The target was a bacterial ABM domain-containing protein.

Target sequence: MADGSFRLIIRQGINVGKIYDFRKLAEEFTSCTQAEEPGTLGYEWFVNEDGSECYLNEYYRDSEAFLTHFASIGPKIGQMLTISPLLEAIVLGDPSAEVKRALSMLEPKYYMPVVGFCR

Starting binder sequence: SKLTVKQRIMLIYMFIDAGNLEPEIEDGNKIFDSEEASLKLIELDEEDEDGNRLYRLDVTDEDGDTETAEAYAPADASDADVLHEAAKEF

Computed backbone of the complex, before any changes:
Amino acid sequence: MADGSFRLIIRQGINVGKIYDFRKLAEEFTSCTQAEEPGTLGYEWFVNEDGSECYLNEYYRDSEAFLTHFASIGPKIGQMLTISPLLEAIVLGDPSAEVKRALSMLEPKYYMPVVGFCR
Amino acid sequence: SKLTVKQRIMLIYMFIDAGNLEPEIEDGNKIFDSEEASLKLIELDEEDEDGNRLYRLDVTDEDGDTETAEAYAPADASDADVLHEAAKEF
């Protein structure tokens, strides 16, 4: 079993009047991640119809890829959280204990793999 | 909106994990500063029955407002370990 891959699904609010600032930051984070992190296999932002919430879908090849992203984004994420507060975190997969520790303050909900494929 | 207390602790933890933040020492206490948060970590002179040390964490926002909690952590705990334990108490 390839025990390293997993998804982190993040839900954030978007403060009233901040949708443009939110999109700008999301584009910057995405560009940096895409350029610098080959182990981050997916990094996708979605907004609801009225621009009040988003989902971010993160897909990591393994736990080391996540830890690389975590260390990289840490100095930068404060600007985003000021305008787009974190509401919920969900982990799909079984990442390492070190990843679980890094994510512990988010109090994520963990779902273990059962069956499926991704092309 | 302002960052929550847990989010401020998370940001400092992420700076520590990146190797980008070392504490200042003031009267034996550790001060962790960033643009978004200031944390003061104080080891109190108390132990539980298992030998864990009692710590106080003061979290100060950009307006100077401070929230405080206490938590036990192992005597040999890293700063990151103590921050994780204290975050549960907010």

Every structure and every effect on binding described here was computed, not measured.

## Design 1: Asp81Gln

The Asp81Gln variant looked, in prediction, like a worse binder than the starting template and was dropped. Asp81, in the binder's second helix, had formed a salt bridge with target Arg101. Neutral glutamine cannot pair charges, which may explain the loss, although the variant could not be placed reliably on the target.

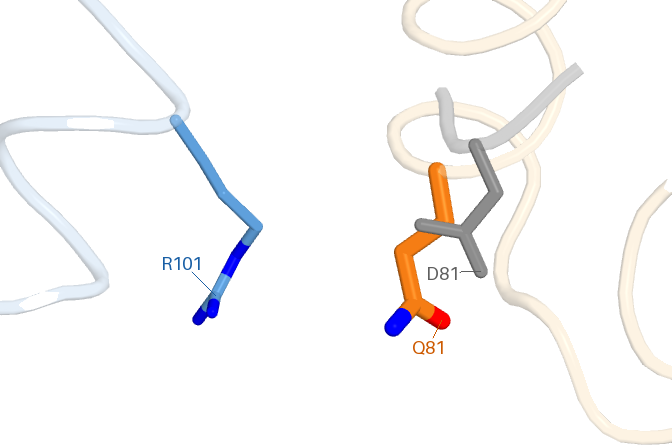
Asp81Gln beside target Arg101, with the old side chain in gray, the new in orange and the target in blue. These views use one predicted model apiece and draw its polar contacts as dashes; a bond that most other predictions lack is treated as absent in the text.

## Design 2: Tyr13His

Toward this target, the Tyr13His variant was predicted to be a worse binder than the template, which stayed in place. Tyr13, in the binder's first helix, had rested against target Phe70 and Met105. The smaller, more polar histidine perhaps covered them less well in this setting, but no dependable model of the complex emerged.

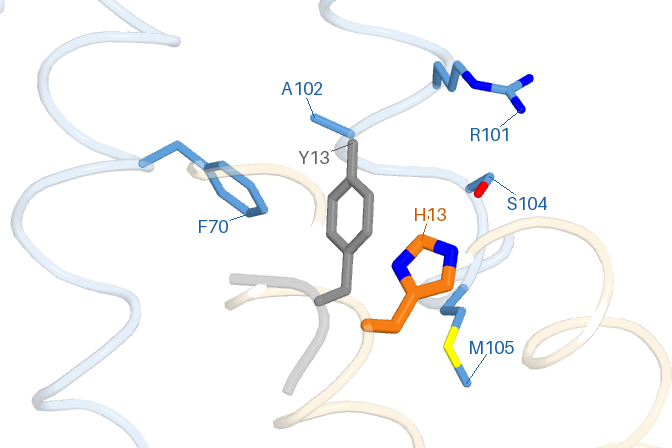
Tyr13His with target Phe70, Arg101 and Met105.

## Design 3: Leu3Met

Consider Leu3Met, which greatly improved predicted binding and became the template. In the binder's opening loop, methionine lay against target Leu81 just as leucine had. The gains appeared nearby: binder Ser1 met target Pro85 and made a backbone hydrogen bond to target Asn15, while binder Gln7 bonded to the backbone of target Leu86. The more flexible side chain may have let this end settle differently.

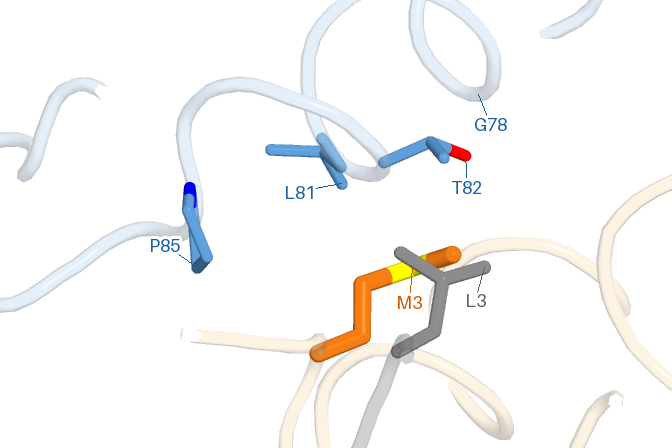
Leu3Met with target Leu81, Thr82 and Pro85.

## Design 4: Phe15Gln, Asn20Tyr, Ser78Asp

The bottom line on Phe15Gln, Asn20Tyr and Ser78Asp was improved predicted binding, and all three were kept. Position 15, in the first helix, traded contact with target Pro75 for a hydrogen bond to the backbone of target Gly74. In the binder's loops, Tyr20 covered both residues, where asparagine had only grazed the proline, and Asp78 added a salt bridge to target Arg101.

Binder Tyr13 also gained hydrogen bonds to the target, while binder Ser1 and Lys6 lost contacts. No single swap could be credited.

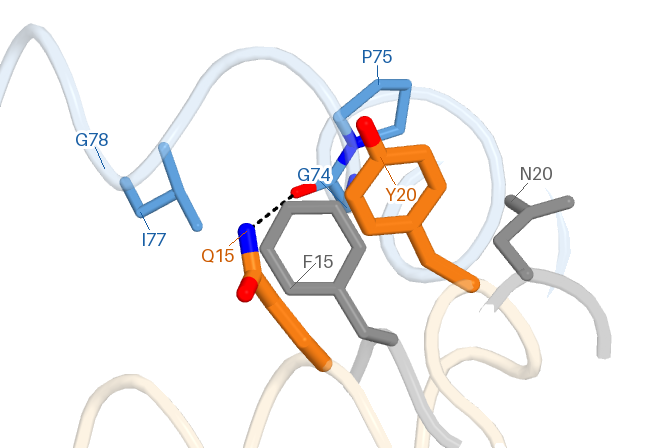
Phe15Gln and Asn20Tyr with target Gly74 and Pro75.

## Design 5: Tyr13His, Asp17Val

Carrying Tyr13His and Asp17Val, the binder was predicted to bind better than the template, and replaced it. His13 stayed against target Met105 but lacked tyrosine's hydrogen bonds to target Arg101 and Ser104. One helical turn along, Val17 gave up a salt bridge to Arg101, kept contact with target Phe70 and reached target Ala102. Since Tyr13His alone had fared worse earlier, a nonpolar valine on this nonpolar patch plausibly helped, though the template had also changed in between.

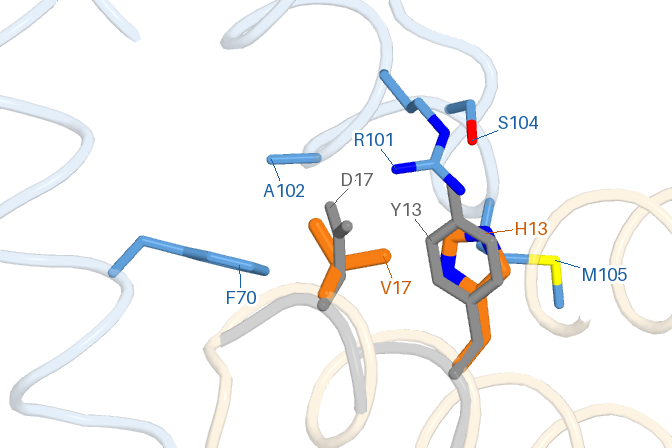
Tyr13His and Asp17Val with target Phe70, Ala102 and Met105.

## Design 6: His13Asn, Glu36Ala

The His13Asn and Glu36Ala variant looked like a far worse binder in the calculation and was discarded. Asn13 still touched target Met105, although binder Ala87 no longer did. Glu36, in a binder loop, had lain across target Gly78 and Thr82, where alanine found no lasting contact. Either shortened side chain could have been responsible.

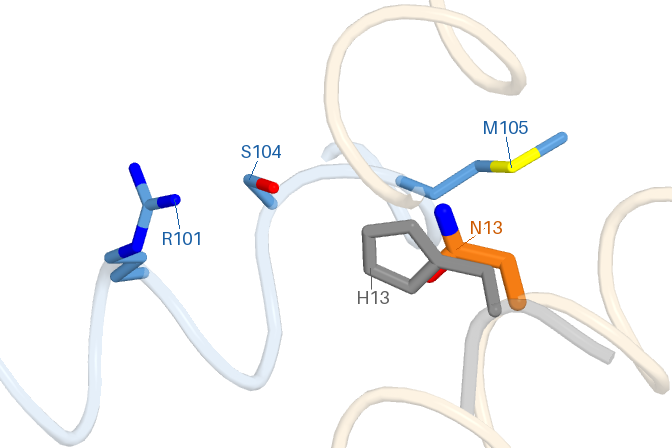
His13Asn with target Arg101, Ser104 and Met105.

## Design 7: Met14Phe, Gln15His

Against the target, the Met14Phe and Gln15His variant was computed to be a far worse binder than the template and was set aside. In the first helix, Phe14 kept methionine's contacts with target Phe70 and Leu86 and added Ile77 and Leu106. His15 preserved the hydrogen bond to target Gly74 and also leaned on it. These contacts did not explain the loss; a rigid ring may have fitted less comfortably than a flexible chain.

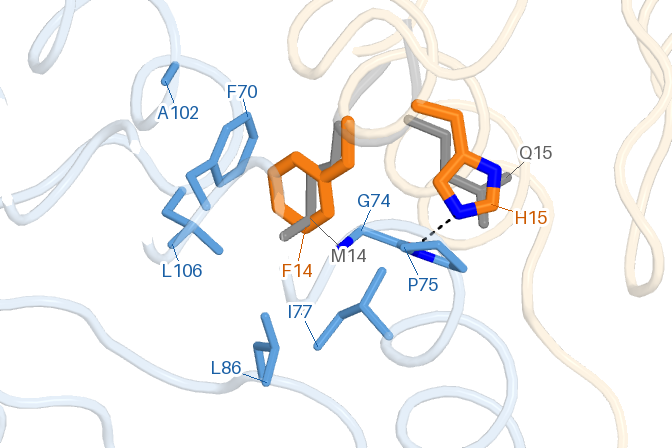
Met14Phe and Gln15His with target Phe70, Gly74, Ile77 and Leu106.

## Design 8: Tyr20Trp, His84Gln

Consider Tyr20Trp with His84Gln, a pair that worsened predicted binding and was not kept. Trp20 still covered target Gly74 and Pro75 and added a hydrogen bond to the backbone of target Ala71. Gln84, in the second helix, stayed against target Met105 and hydrogen-bonded to target Ser104, which histidine had simply touched. Such bonds must replace bonds to water, so they may have gained little.

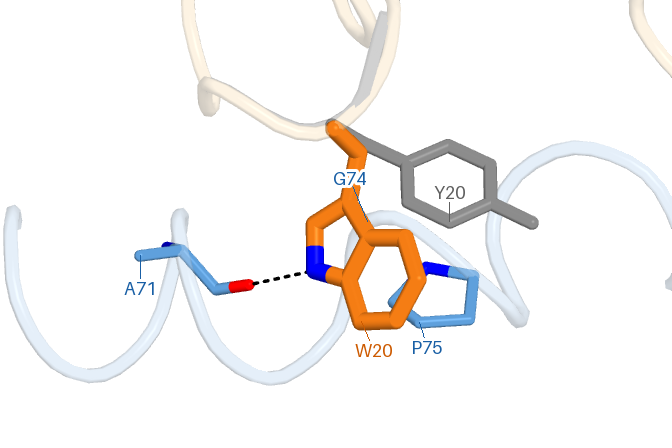
Tyr20Trp with target Ala71, Gly74 and Pro75.

## Design 9: Tyr20Arg, Asp78Lys, Asp81Tyr

The net result of Tyr20Arg, Asp78Lys and Asp81Tyr was much poorer predicted binding, so the template stood. Arg20 bonded to the backbone of target Ala71 but left target Gly74 and Pro75. Both salt bridges to target Arg101 vanished, and neither Lys78 nor Tyr81 found a steady partner. Removing the acids and adding positive charge near an arginine was probably costly, though the lost ring at position 20 could also have mattered.

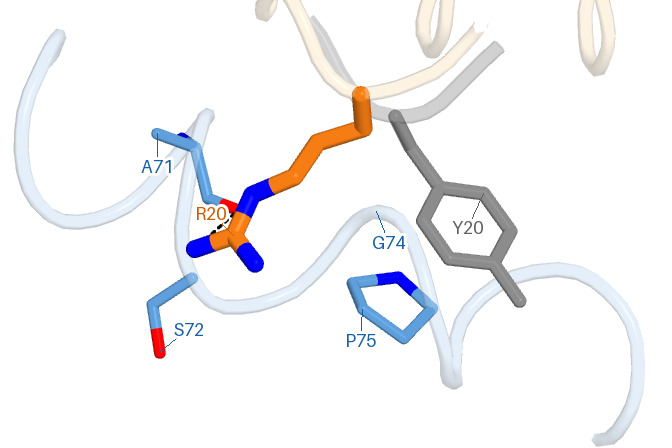
Tyr20Arg with target Ala71, Gly74 and Pro75.

## Design 10: Leu11Met, Ala18Val

With Leu11Met and Ala18Val, the binder was expected to bind far worse, and neither swap was retained. Leu11 had spanned target Ile77, Gly78 and Leu81, whereas methionine held only Ile77. Farther along the first helix, Val18 reached target Leu67 and Ala71 as well as Phe70, but binder Val17 lost its own contact with Phe70. Thinner coverage at one site or crowding at the other may have been the cause.

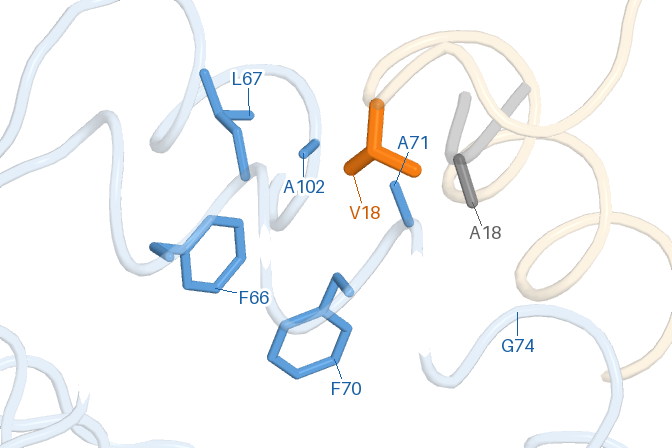
Ala18Val with target Leu67, Phe70 and Ala71.

## Design 11: Leu11Ala, Ala87Gly

As modelled, the Leu11Ala and Ala87Gly variant looked far worse than the template and was dropped. Ala11 only brushed target Ile77 and Leu81, and Gly87, in the second helix, lost hold of target Met105. Binder Gln15 also lost its hydrogen bond. Both swaps removed nonpolar surface, and glycine may additionally have loosened the helix.

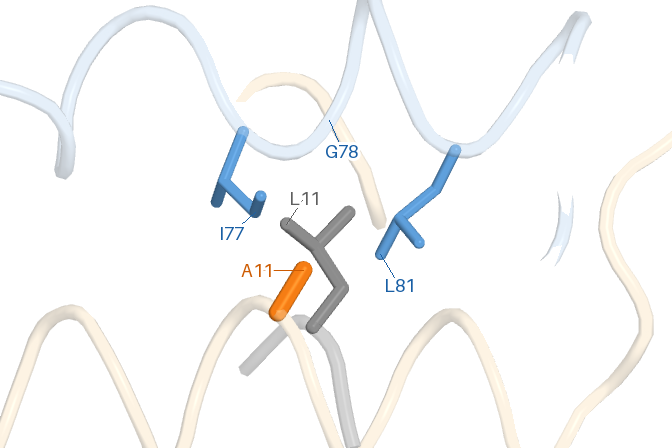
Leu11Ala with target Ile77, Gly78 and Leu81.

## Design 12: Met3Leu, Ile9Phe

For this target, the Met3Leu and Ile9Phe variant was predicted to be a better binder, and it became the template. Leu3 touched target Leu81 and Thr82 as methionine had, and Phe9, like isoleucine, only skimmed target Met105. Elsewhere, binder Ser1 gained a hydrogen bond to the backbone of Thr82, and binder Met14 reached target Ile77 and Leu106. The benefit thus seemed indirect. Leucine's return suggested that methionine's earlier advantage depended on context or was outweighed by Phe9.

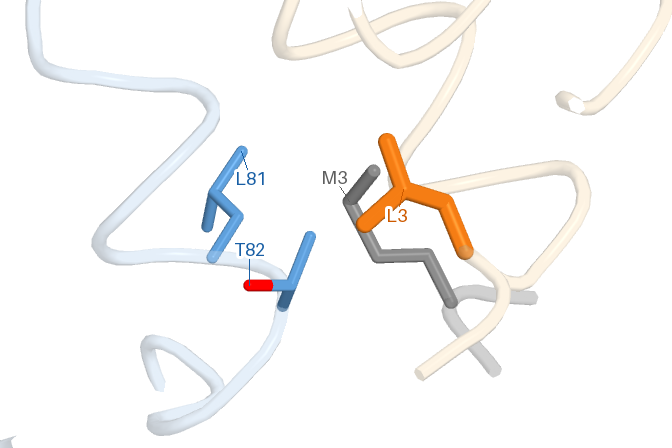
Met3Leu with target Leu81 and Thr82.

## Design 13: Gln7Arg, Phe9Leu, Asp81Glu

Take Gln7Arg, Phe9Leu and Asp81Glu, which together weakened computed binding and were left behind. In the first helix, Arg7 bonded to the backbone of target Leu81 and lay against target Pro85, both barely reached by glutamine, while Leu9 remained peripheral. Glu81 kept its predecessor's charge yet lost the bridge to target Arg101, hinting that side-chain length mattered there. Binder Ser1 and Leu3 also lost target Thr82.

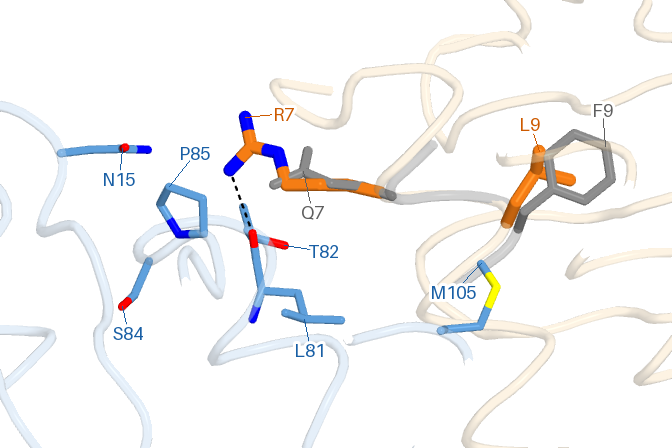
Gln7Arg and Phe9Leu with target Leu81, Pro85 and Met105.

## Design 14: Ala80Trp

The bottom line on Ala80Trp was far poorer predicted binding, and alanine stayed. Ala80, in the second helix, had scarcely reached target Arg101, whereas tryptophan pressed against it. The added contact did not itself explain the loss, but the bulky ring may have disturbed an arginine already paired with binder Asp78 and Asp81.

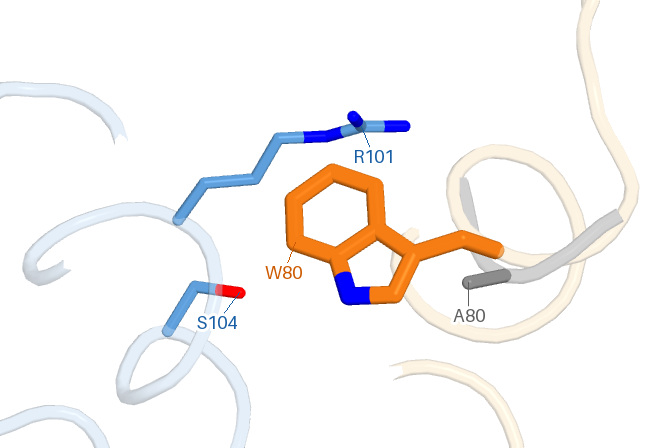
Ala80Trp with target Arg101 and Ser104.

## Design 15: Leu11Tyr, Glu36Leu, Ala80Trp

Bearing Leu11Tyr, Glu36Leu and Ala80Trp, the binder was predicted to bind far worse than the template and was discarded. Tyr11 added target Leu81 to leucine's contacts, and Trp80 met target Arg101 and Ser104. Leu36 kept target Gly78 but lost Thr82 and glutamate's hydrogen bond to the backbone of target Gln79. Because Ala80Trp alone had been so damaging, the other swaps could not be judged.

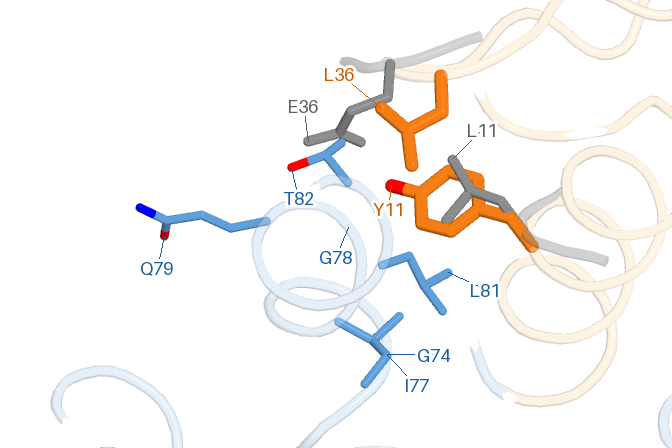
Leu11Tyr and Glu36Leu with target Ile77, Gly78, Gln79 and Leu81.

## Design 16: Gln7Asn, Asn29Asp, Asn52Asp

The Gln7Asn, Asn29Asp and Asn52Asp variant looked like a worse binder in prediction and was not adopted. Asn7, like glutamine, only grazed target Leu81 and Pro85. Binder positions 29, in a strand, and 52, in a loop, had no stable target contact before or after. Binder Met14 lost target Ile77, but the contacts otherwise offered little explanation.

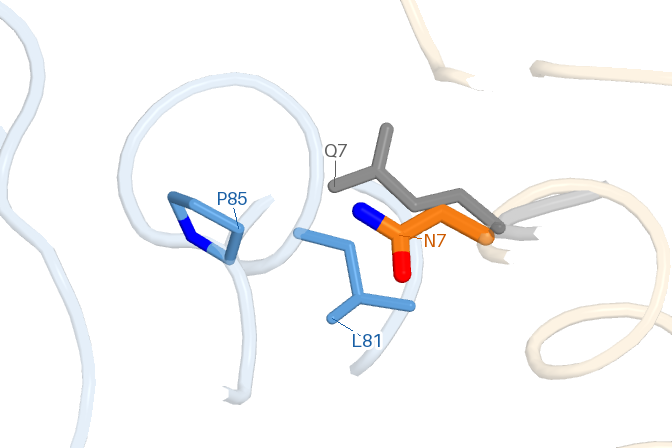
Gln7Asn with target Leu81 and Pro85.

## Design 17: Phe9Trp, Ala87Phe

Toward the target, the Phe9Trp and Ala87Phe variant was computed to be a far worse binder, leaving the template unchanged. Trp9 still only skimmed target Met105, and Phe87 rested on it as alanine had. The unchanged contacts gave no reason, though the larger rings may have strained the packing of the binder's helices.

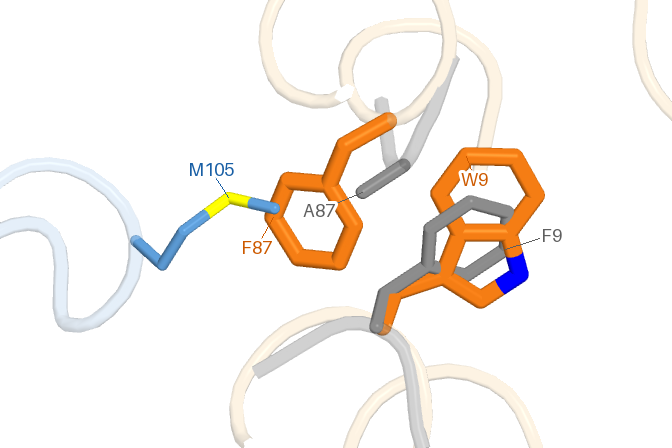
Ala87Phe and Phe9Trp with target Met105.

## Design 18: His13Met, Tyr20Ile

Consider His13Met with Tyr20Ile, which sharply worsened predicted binding and was rejected. His13 had lain on target Met105, and Tyr20 over target Gly74 and Pro75. Both flat rings gave way to aliphatic chains that perhaps matched these surfaces poorly, but the modelled complex was too uncertain to show new contacts.

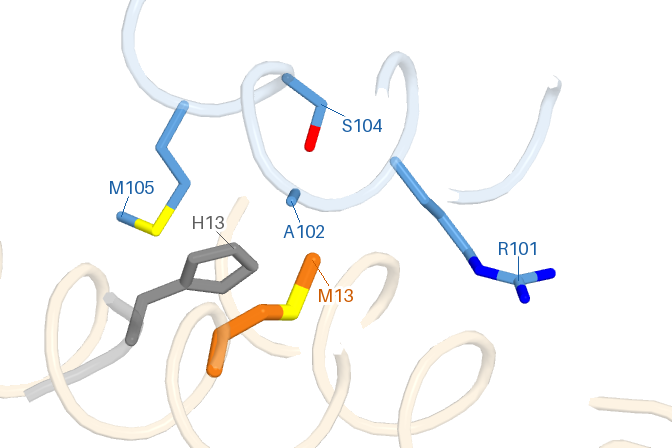
His13Met with target Arg101, Ser104 and Met105.

## What the predictions favored

Design 12 was the best overall, with a confidently modelled interface and far better predicted binding than the start. It carried Ile9Phe, Tyr13His, Phe15Gln, Asp17Val, Asn20Tyr and Ser78Asp.

Final binder sequence: SKLTVKQRFMLIHMQIVAGYLEPEIEDGNKIFDSEEASLKLIELDEEDEDGNRLYRLDVTDEDGDTETAEAYAPADADDADVLHEAAKEF

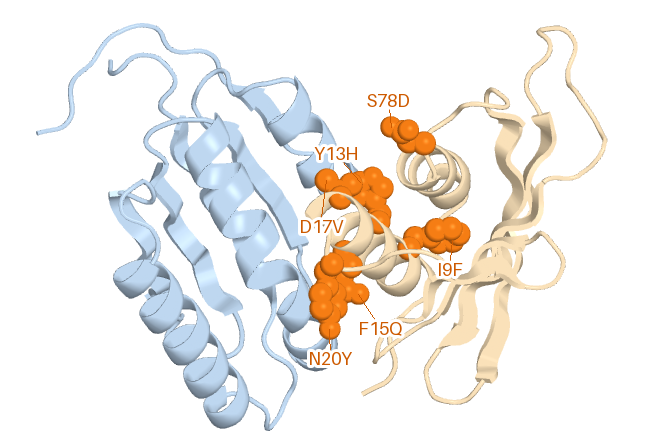
The final complex, with the target in pale blue, the binder in pale orange and side chains that differ from the start as orange spheres.

The predictions favored a first helix with moderately sized nonpolar side chains: Met10 on target Met105 and Leu106, Leu11 on target Ile77 and Gly78, and Met14, Val17 and Ala18 around target Phe70. Binder His13, His84 and a small Ala87 surrounded Met105, while leucine or methionine at position 3 covered target Leu81.

Around this core, they favored short acids at binder positions 78 and 81 for target Arg101, a tyrosine ring at 20 over target Gly74 and Pro75, and binder Gln15 and Glu36 as hydrogen-bond partners for the target backbone.

The clearest changes to avoid were neutralizing Asp81 and placing a bulky ring at position 80. Combined swaps argued less directly against stripping back positions 11, 36 and 87 or enlarging 14, 18 and 87. Added contacts often accompanied weaker predicted binding, so this target appeared to reward matched size and charge more than extra contact.